# Changing an antibody Fv against a SET domain-containing protein

The target is a SET domain-containing protein from Cyanophyceae.

Target sequence: MALHQSSSTMAALPTATTPISSSIAQEPNQDNLQMTCTGSILVNDLDFTVFFTREAGFSRIELRRRSSGQRIAETFLSYDRNNSKGQAIWRGSVNDMADVTLVHLSNRPARVGDQVSVGYDGQWGRGTCR

Starting Fv, each chain numbered sequentially: VH: QVQLQESGPGLVKPSETLSLTCTVSGFTLKFSLIHWVRQAPGKGLEWLGVILIDGRTYYNTPFTSRLTISVDTSKNQFSLKLSSVTAADTAVYYCARQLGPVLYHWGQGTLVTVSS VL: EIVLTQSPDFQSVTPKEKVTITCRASQSVNNFLHWYQQKPDQSPKLLIKHTSTLQSGIPSRFSGSGSGTDFTLTINSLEAEDAATYYCQQSKGMRLTFGQGTKLEIK

The predicted pose of the binder on its target:
């Protein structure tokens, strides 16, 4: 699989350059990892849920008030770059005012059990992908 | 293989409700967003709204009073209803799957004509 | 609402020329600006996502640039098959918008 051969594998989507619509191999459907990464930014009273698919990477995030569960924002994330540790950085913007940053805390392709760090309004929290 | 296909009546009378269905296959719905986009003949693309799998919707502001988008996950079907139509609602209607930041997969579109 | 204004609305172009299409957003969309190509009687086709990322299978004569509010799609040596309508689209939030479109025809 091309994904196993990529030296820039951390990034979210080497597959962005390959035809996504070629089908899949619906049988076997092995490249369809879908997981959510959840955690909290306790200082800000926030919970987050990040949505991951192999096709799109860590492409969407919801922020909710931790005390009430009220969704206060949701937005898309786009891959930015890898940091010096080889960890992918994803960015988005919420309500025109605050950036959201996700760091995939691994230099290998994403998998269940991985951790992410999510930054919002200057504060950070850790999440786990399941 | 990812497929989206719009279906519905090609002709709708003014003041009635336009109803369309988008049937999808080839991907897991949980993480996808489905959009409706239309294009009047000779005109540009106009975004109508989006639905998440949990049923939440976001509509383009001019359509909030007339537009309903819904999902039946057991049938892999998304529906659009647009009430009180006029000739201005004549268009090709597309459903499209958002993947990441983009509308990557599009249906072939279905023409709906609003005419007496 | 974020309004995207494209320029020009229409351009008749000689093959091999460089074509530049602009998209201006009414407020910053960061880099969440994407370009689609639509040929007659076809669904739109993604060309460029996230301002400058060229999709697989799209010829390298297409490129995108810009940030914030001002974005450009460039076709560096126009081919006959590039006659189409081009749209920019933003996805900064959950409500998307498209530019009004730029139609390119071949002279």
């Amino acid at each position: 699989m091309a994904l196993h051969q990529s030296s820039s594998t951390m990034a979210a989507l080497p597959t962005a350059t390959t035809p996504i619509s070629s089908s899949i191999a619906q049988e076997p459907n092995q490249d369809n990892l879908q997981m959510t990464c959840t955690g909290s930014i306790l200082v800000n009273d926030l919970d987050f849920t990040v949505f991951f698919t192999r096709e799109a990477g860590f492409s969407r995030i919801e922020l909710r008030r931790r005390s009430s569960g009220q969704r206060i924002a949701e937005t898309f994330l786009s891959y930015d770059r890898n940091n010096s540790k080889g960890q992918a950085i994803w960015r988005g913007s919420v309500n025109d005012m605050a950036d959201v940053t996700l760091v995939h805390l691994s230099n290998r392709p994403a998998r269940v059990g991985d951790q992410v760090s999510v930054g919002y309004d200057g504060q950070w929290g850790r999440g786990t992908c399941r | 293989q990812v497929q989206l296909q719009e279906s519905g009546p090609g002709l709708v009378k003014p003041s009635e409700t336009l109803s369309l269905t988008c049937t999808v296959s080839g991907f897991t719905l949980k993480f996808s967003l489905i959009h409706w986009v239309r294009q009047a003949p000779g005109k540009g693309l106009e975004w109508l709204g989006v639905i998440l799998i949990d049923g939440r919707t976001y509509y383009n502001t001019p359509f909030t009073s007339r537009l309903t988008i819904s999902v039946d996950t057991s049938k892999n079907q998304f529906s659009l209803k647009l009430s009180s139509v006029t000739a201005a609602d004549t268009a090709v209607y597309y459903c499209a799957r958002q993947l990441g930041p983009v509308l990557y997969h599009w249906g072939q579109g279905t023409l709906v004509t609003v005419s007496s | 609402e974020i309004v995207l204004t494209q320029s020009p609305d229409f351009q008749s172009v000689t093959p091999k020329e460089k074509v530049t299409i602009t998209c201006r957003a009414s407020q910053s969309v960061n880099n969440f600006l994407h370009w689609y190509q639509q040929k007659p009687d076809q669904s739109p086709k993604l060309l460029i996502k996230h301002t400058s990322t060229l999709q697989s299978g799209i010829p390298s004569r297409f490129s995108g640039s810009g940030s914030g509010t001002d974005f450009t799609l460039t076709i560096n040596s126009l081919e006959a098959e590039d006659a189409a309508t081009y749209y920019c689209q933003q996805s900064k939030g959950m409500r998307l918008t498209f530019g009004q479109g730029t139609k390119l025809e071949i002279k």

All structures and binding effects here are computed rather than observed.

## Heavy p.Thr28Ser

Heavy Thr28 in CDR-H1 rests against target Gln34. Is a serine variant better, worse or the same for binding?

Prediction: Better. It becomes the incumbent, the design on which changes build.

Serine only grazes Gln34, and the pose shifts: heavy Pro101 meets target Phe76 and heavy Tyr104 meets target Glu55, while light Asn30 loses its hydrogen bond to target Ser93. The gain may come from this resettling.

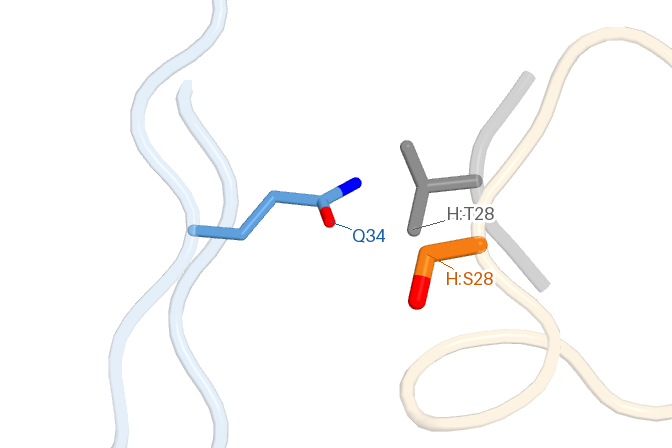
Heavy p.Thr28Ser beside target Gln34, with the old side chain gray, the new orange and the target blue. Dashes in these pictures mark polar contacts in a single prediction; a bond that most other predictions lack is treated as absent in the text.

## Heavy p.Leu33Trp and p.Pro101Met

Heavy Leu33 in CDR-H1 touches target Arg60, and heavy Pro101 in CDR-H3 touches target Phe76. Would you keep or drop a variant enlarging both?

Prediction: Drop it; modelled binding suffers greatly.

Both new side chains reach more of the target, but heavy Arg56 loses its salt bridge to target Glu62, and heavy Tyr58 its hydrogen bond to target Glu74. The combined bulk may displace these polar pairs.

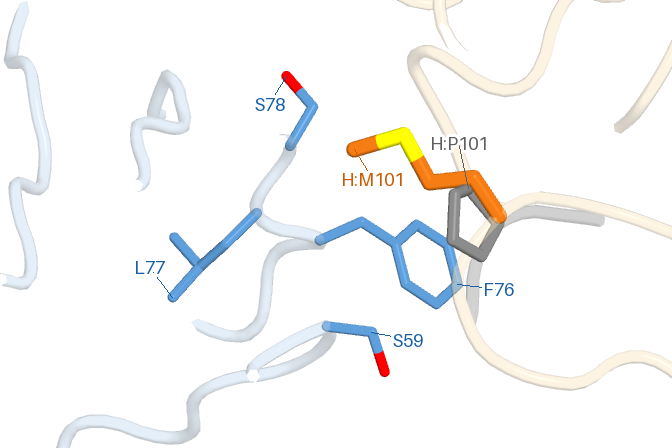
Heavy p.Pro101Met with target Ser59, Phe76, Leu77 and Ser78.

## Heavy p.Gly100Ser and light p.Lys92Ser

Heavy Gly100 skims target Ala56, Ser59 and Phe76, while light Lys92 in CDR-L3 forms a salt bridge with target Asp96. What would you expect from serine at both?

Prediction: Expect weaker binding than the incumbent's.

Heavy Ser100 adds no contact, and light Ser92 merely brushes target Thr75. The lost salt bridge is a plausible cause, though the changes are not separated.

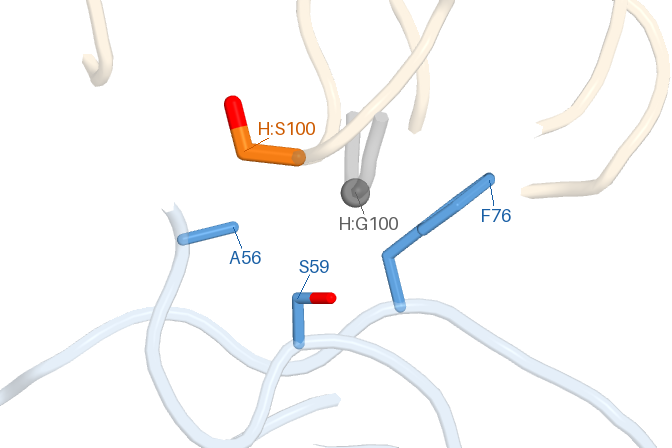
Heavy p.Gly100Ser with target Ala56, Ser59 and Phe76.

## Light p.Met94Phe

Light Met94 in CDR-L3 lies against target Glu74 and Phe76. Is phenylalanine better, worse or the same?

Prediction: About the same, so the incumbent stays.

The ring touches the same residues, suggesting that either hydrophobic side chain can cover this stretch of strand.

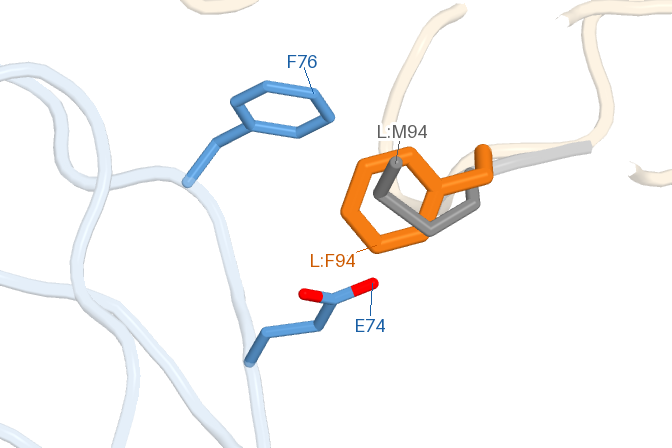
Light p.Met94Phe with target Glu74 and Phe76.

## Heavy p.Phe31Thr and p.Arg56Asn, light p.His50Ser

Heavy Phe31 covers target strand residues Gln34 to Thr36 and Phe51 to Thr53. Heavy Arg56 in CDR-H2 pairs with target Glu62 and Glu74, while light His50 has no steady partner. Would you keep or drop a variant replacing all three?

Prediction: Drop it; computed binding falls sharply.

The variant cannot be placed reliably, so its contacts are unknown. Removing an aromatic anchor and salt bridges together probably costs too much.

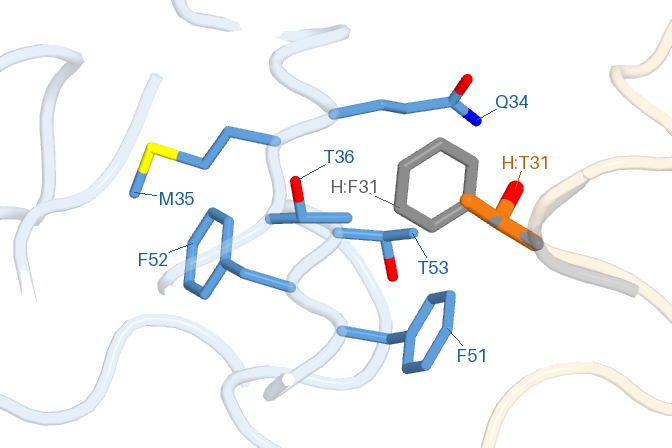
Heavy p.Phe31Thr, laid onto the incumbent's pose, with target Gln34 to Thr36 and Phe51 to Thr53.

## Heavy p.Phe31Asn and p.Leu99Met

Heavy Phe31 covers that same patch, and heavy Leu99 in CDR-H3 touches target Thr53, Glu55 and Ala56. What would you expect from asparagine and methionine, respectively?

Prediction: Expect much weaker binding.

Again no trustworthy pose emerges. Both variants lacking heavy Phe31 fare badly, which suggests that its broad ring matters, although neither isolates it.

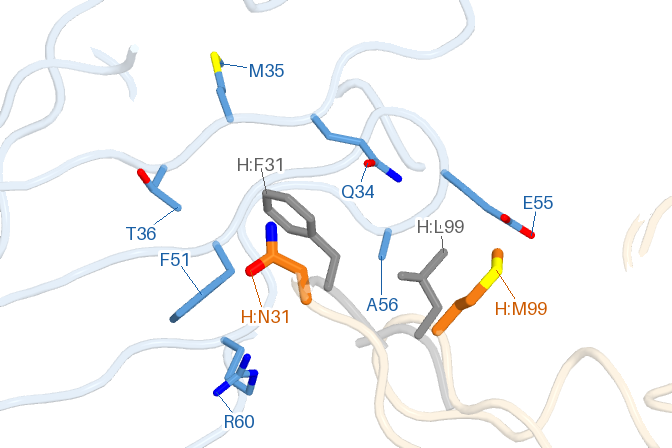
Heavy p.Phe31Asn and p.Leu99Met, laid onto the incumbent's pose, near target Gln34, Phe51, Glu55 and Ala56.

## Heavy p.Pro101Ala and light p.Met94Phe

Heavy Pro101 and light Met94 both contact target Phe76, and the methionine also meets target Glu74. Is this pair of changes better, worse or the same?

Prediction: Better. Both changes join the incumbent.

The new residues keep the same partners, and heavy Arg56 no longer sits near the like charge of target Arg60. Since light Phe94 alone is neutral, alanine probably contributes, by itself or with the ring, perhaps by relaxing CDR-H3.

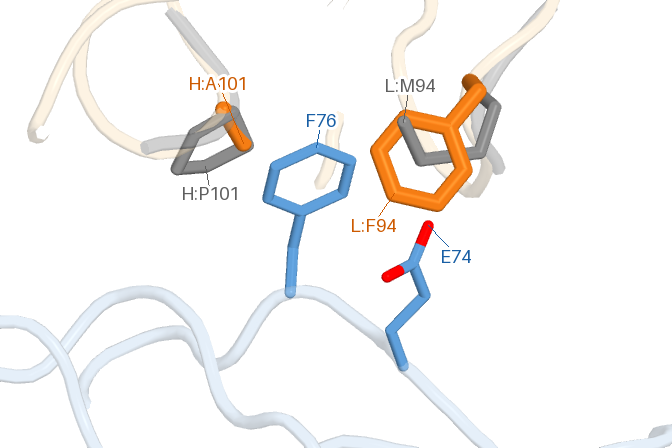
Light p.Met94Phe and heavy p.Pro101Ala with target Glu74 and Phe76, the earlier binder laid onto the variant's pose.

## Heavy p.Arg56Glu

Heavy Arg56 now forms a salt bridge with target Glu74 but lies against the positive target Arg71. Would you keep or drop a charge reversal?

Prediction: Drop it; predicted binding suffers.

Glutamate pairs with Arg71 and gives up Glu74. With target Glu62 also nearby, this patch seems on balance to prefer a positive partner.

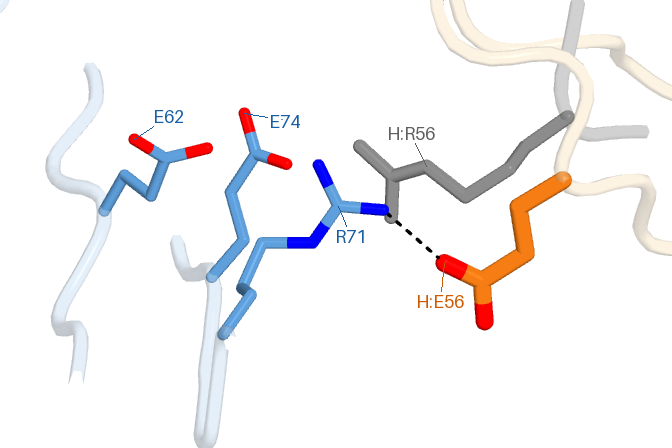
Heavy p.Arg56Glu with target Glu62, Arg71 and Glu74.

## Heavy p.Gln98Thr and p.Leu103Ile, light p.Leu96Phe

Heavy Gln98 touches target Phe76, while heavy Leu103 in CDR-H3 and light Leu96 in CDR-L3 make no lasting target contact. What would you expect from changing all three?

Prediction: Expect stronger binding. This variant becomes the incumbent.

Light Phe96 and heavy Leu33 now meet target Phe76, and heavy Tyr104 reaches target Ala56. Neither new heavy residue holds a target contact. A more hydrophobic surround plausibly suits the Phe76 ring, but no single change can take the credit.

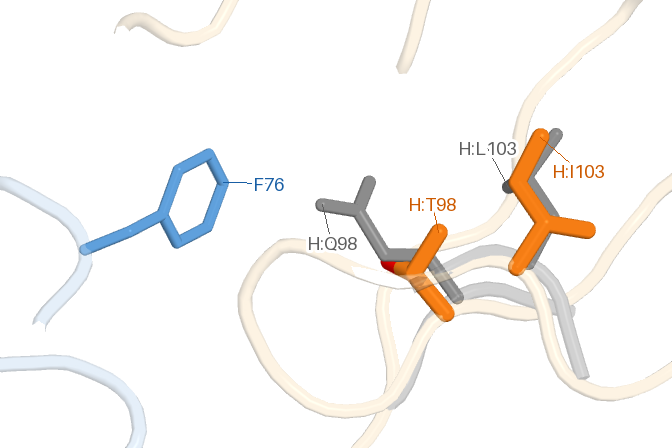
Heavy p.Gln98Thr and p.Leu103Ile with target Phe76.

## Heavy p.Lys30Ile and p.Ala101Val

Heavy Lys30 in CDR-H1 leans on target Phe51, and heavy Ala101 on target Phe76. Are these branched replacements better, worse or the same?

Prediction: Far worse.

Isoleucine hardly reaches Phe51, while valine keeps Phe76. Heavy Leu99 gains other contacts, but it and heavy Tyr104 leave target Ala56, and light His50 leaves target Ser78. Branching near the backbone may distort either loop.

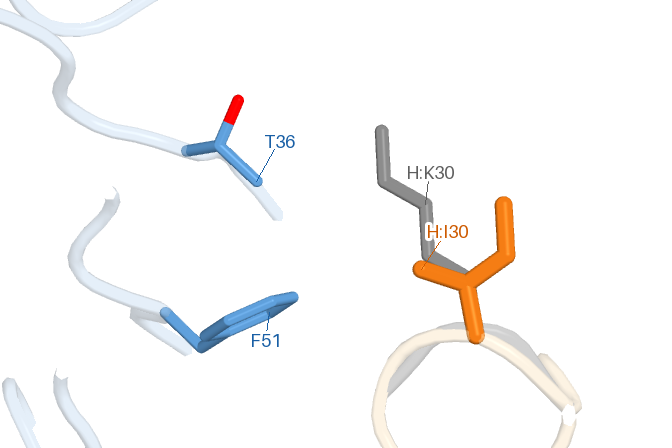
Heavy p.Lys30Ile with target Thr36 and Phe51.

## Heavy p.Asp54Asn and p.Tyr104Asn, light p.Ser91Asn

Heavy Asp54 in CDR-H2 forms a salt bridge with target Arg71, heavy Tyr104 covers target Glu55 and Ala56, and light Ser91 grazes target Phe76. Would you keep or drop asparagine at all three?

Prediction: Drop it; modelled binding weakens.

The salt bridge disappears, heavy Asn104 trades packing for a hydrogen bond to Glu55, and light Asn91 still only grazes Phe76. The new bond probably cannot repay the losses.

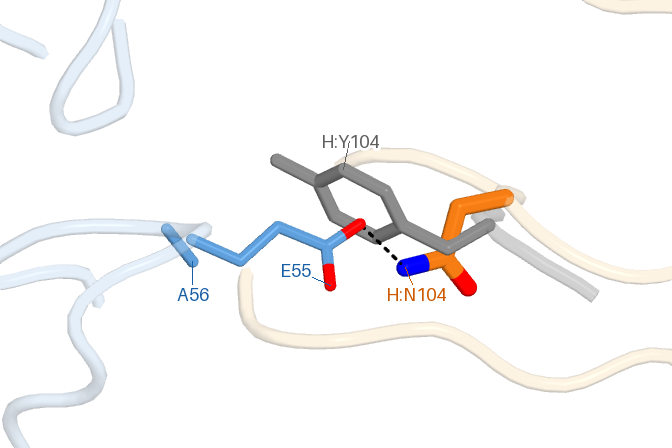
Heavy p.Tyr104Asn with target Glu55 and Ala56.

## Heavy p.Gly100Asn

Heavy Gly100 in CDR-H3 lightly touches target Ser59 and Phe76. What would you expect from asparagine here?

Prediction: Expect weaker binding.

Asparagine settles against target Ala56 and Ser59, while heavy Tyr104 loses Ala56. The loop may need glycine's small size or backbone freedom.

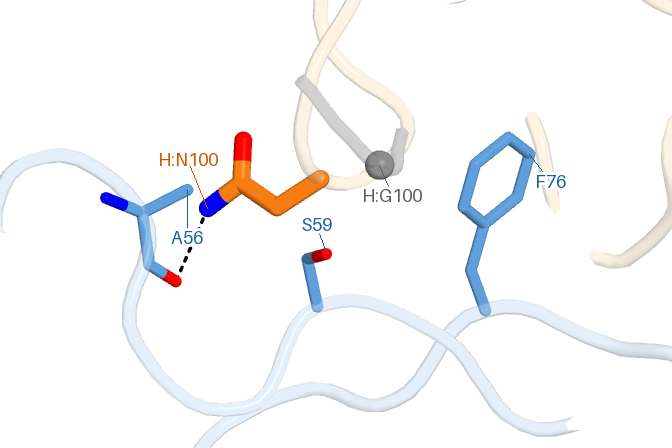
Heavy p.Gly100Asn with target Ala56, Ser59 and Phe76.

## Heavy p.Leu99Asp and light p.Ser91Ile

Heavy Leu99 rests on target Glu55 and Ala56, and light Ser91 in CDR-L3 just reaches target Phe76. Is this variant better, worse or the same?

Prediction: Worse.

Aspartate hydrogen-bonds to target Thr53 and isoleucine presses on Phe76. However, heavy Leu33 loses Phe76, and heavy Arg56 and Tyr58 lose their links to target Glu62 and Glu74, respectively. Repulsion from Glu55 or crowding around Phe76 could be responsible.

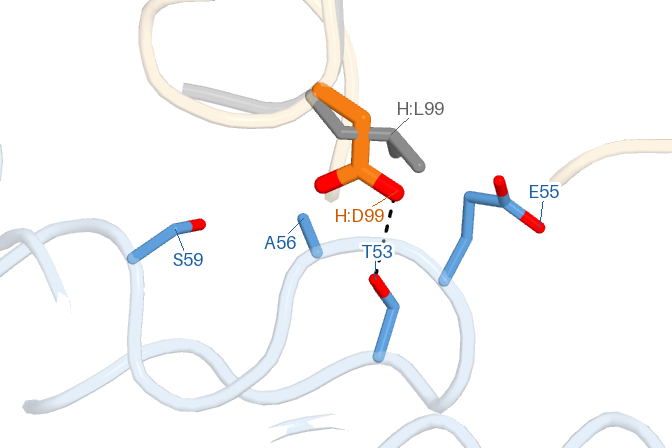
Heavy p.Leu99Asp with target Thr53, Glu55, Ala56 and Ser59, the earlier binder laid onto the variant's pose.

## Heavy p.Leu99Val

Heavy Leu99 still lies against target Glu55 and Ala56. Would you keep or drop the shorter valine?

Prediction: Either way; computed binding hardly shifts, and leucine stays.

Valine touches target Thr53 and Ala56. Heavy Arg97 gains a salt bridge to Glu55 while heavy Tyr104 loses Ala56, and these effects may cancel.

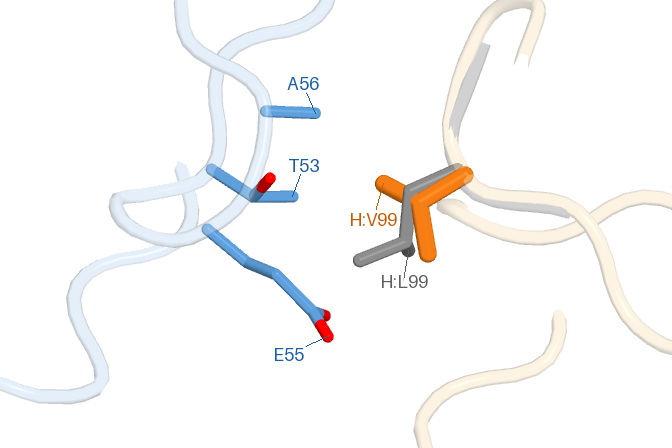
Heavy p.Leu99Val with target Thr53, Glu55 and Ala56.

## What does this target want?

The best design carries heavy p.Thr28Ser, p.Gln98Thr, p.Pro101Ala and p.Leu103Ile with light p.Met94Phe and p.Leu96Phe. It is predicted to bind far better than the start.

Final sequence: VH: QVQLQESGPGLVKPSETLSLTCTVSGFSLKFSLIHWVRQAPGKGLEWLGVILIDGRTYYNTPFTSRLTISVDTSKNQFSLKLSSVTAADTAVYYCARTLGAVIYHWGQGTLVTVSS VL: EIVLTQSPDFQSVTPKEKVTITCRASQSVNNFLHWYQQKPDQSPKLLIKHTSTLQSGIPSRFSGSGSGTDFTLTINSLEAEDAATYYCQQSKGFRFTFGQGTKLEIK

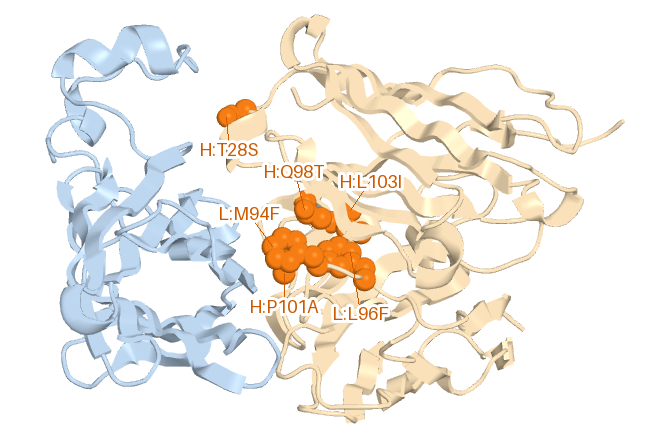
The whole final complex, target pale blue and binder pale orange, with side chains that differ from the start as orange spheres.

The predictions favor two hydrophobic anchors. Heavy Phe31 lays its ring across the target strands around Met35 and Phe51, with heavy Lys30 alongside. Heavy Leu33 and Ala101, together with light Phe32, Phe94 and Phe96, surround target Phe76.

Around these, they favor matched polar partners: heavy Arg56 for target Glu62 and Glu74, heavy Tyr58 for target Glu74, heavy Asp54 for target Arg71, and light Lys92 for target Asp96. They also favor serine at heavy 28, glycine at heavy 100, and leucine or valine at heavy 99 with tyrosine at heavy 104 near target Glu55 and Ala56.

They disfavor a negative charge at heavy 56 and, on evidence from combined changes, small polar residues at heavy 31 or extra bulk at heavy 33 and 101. A new contact seems of little use when it displaces an established one.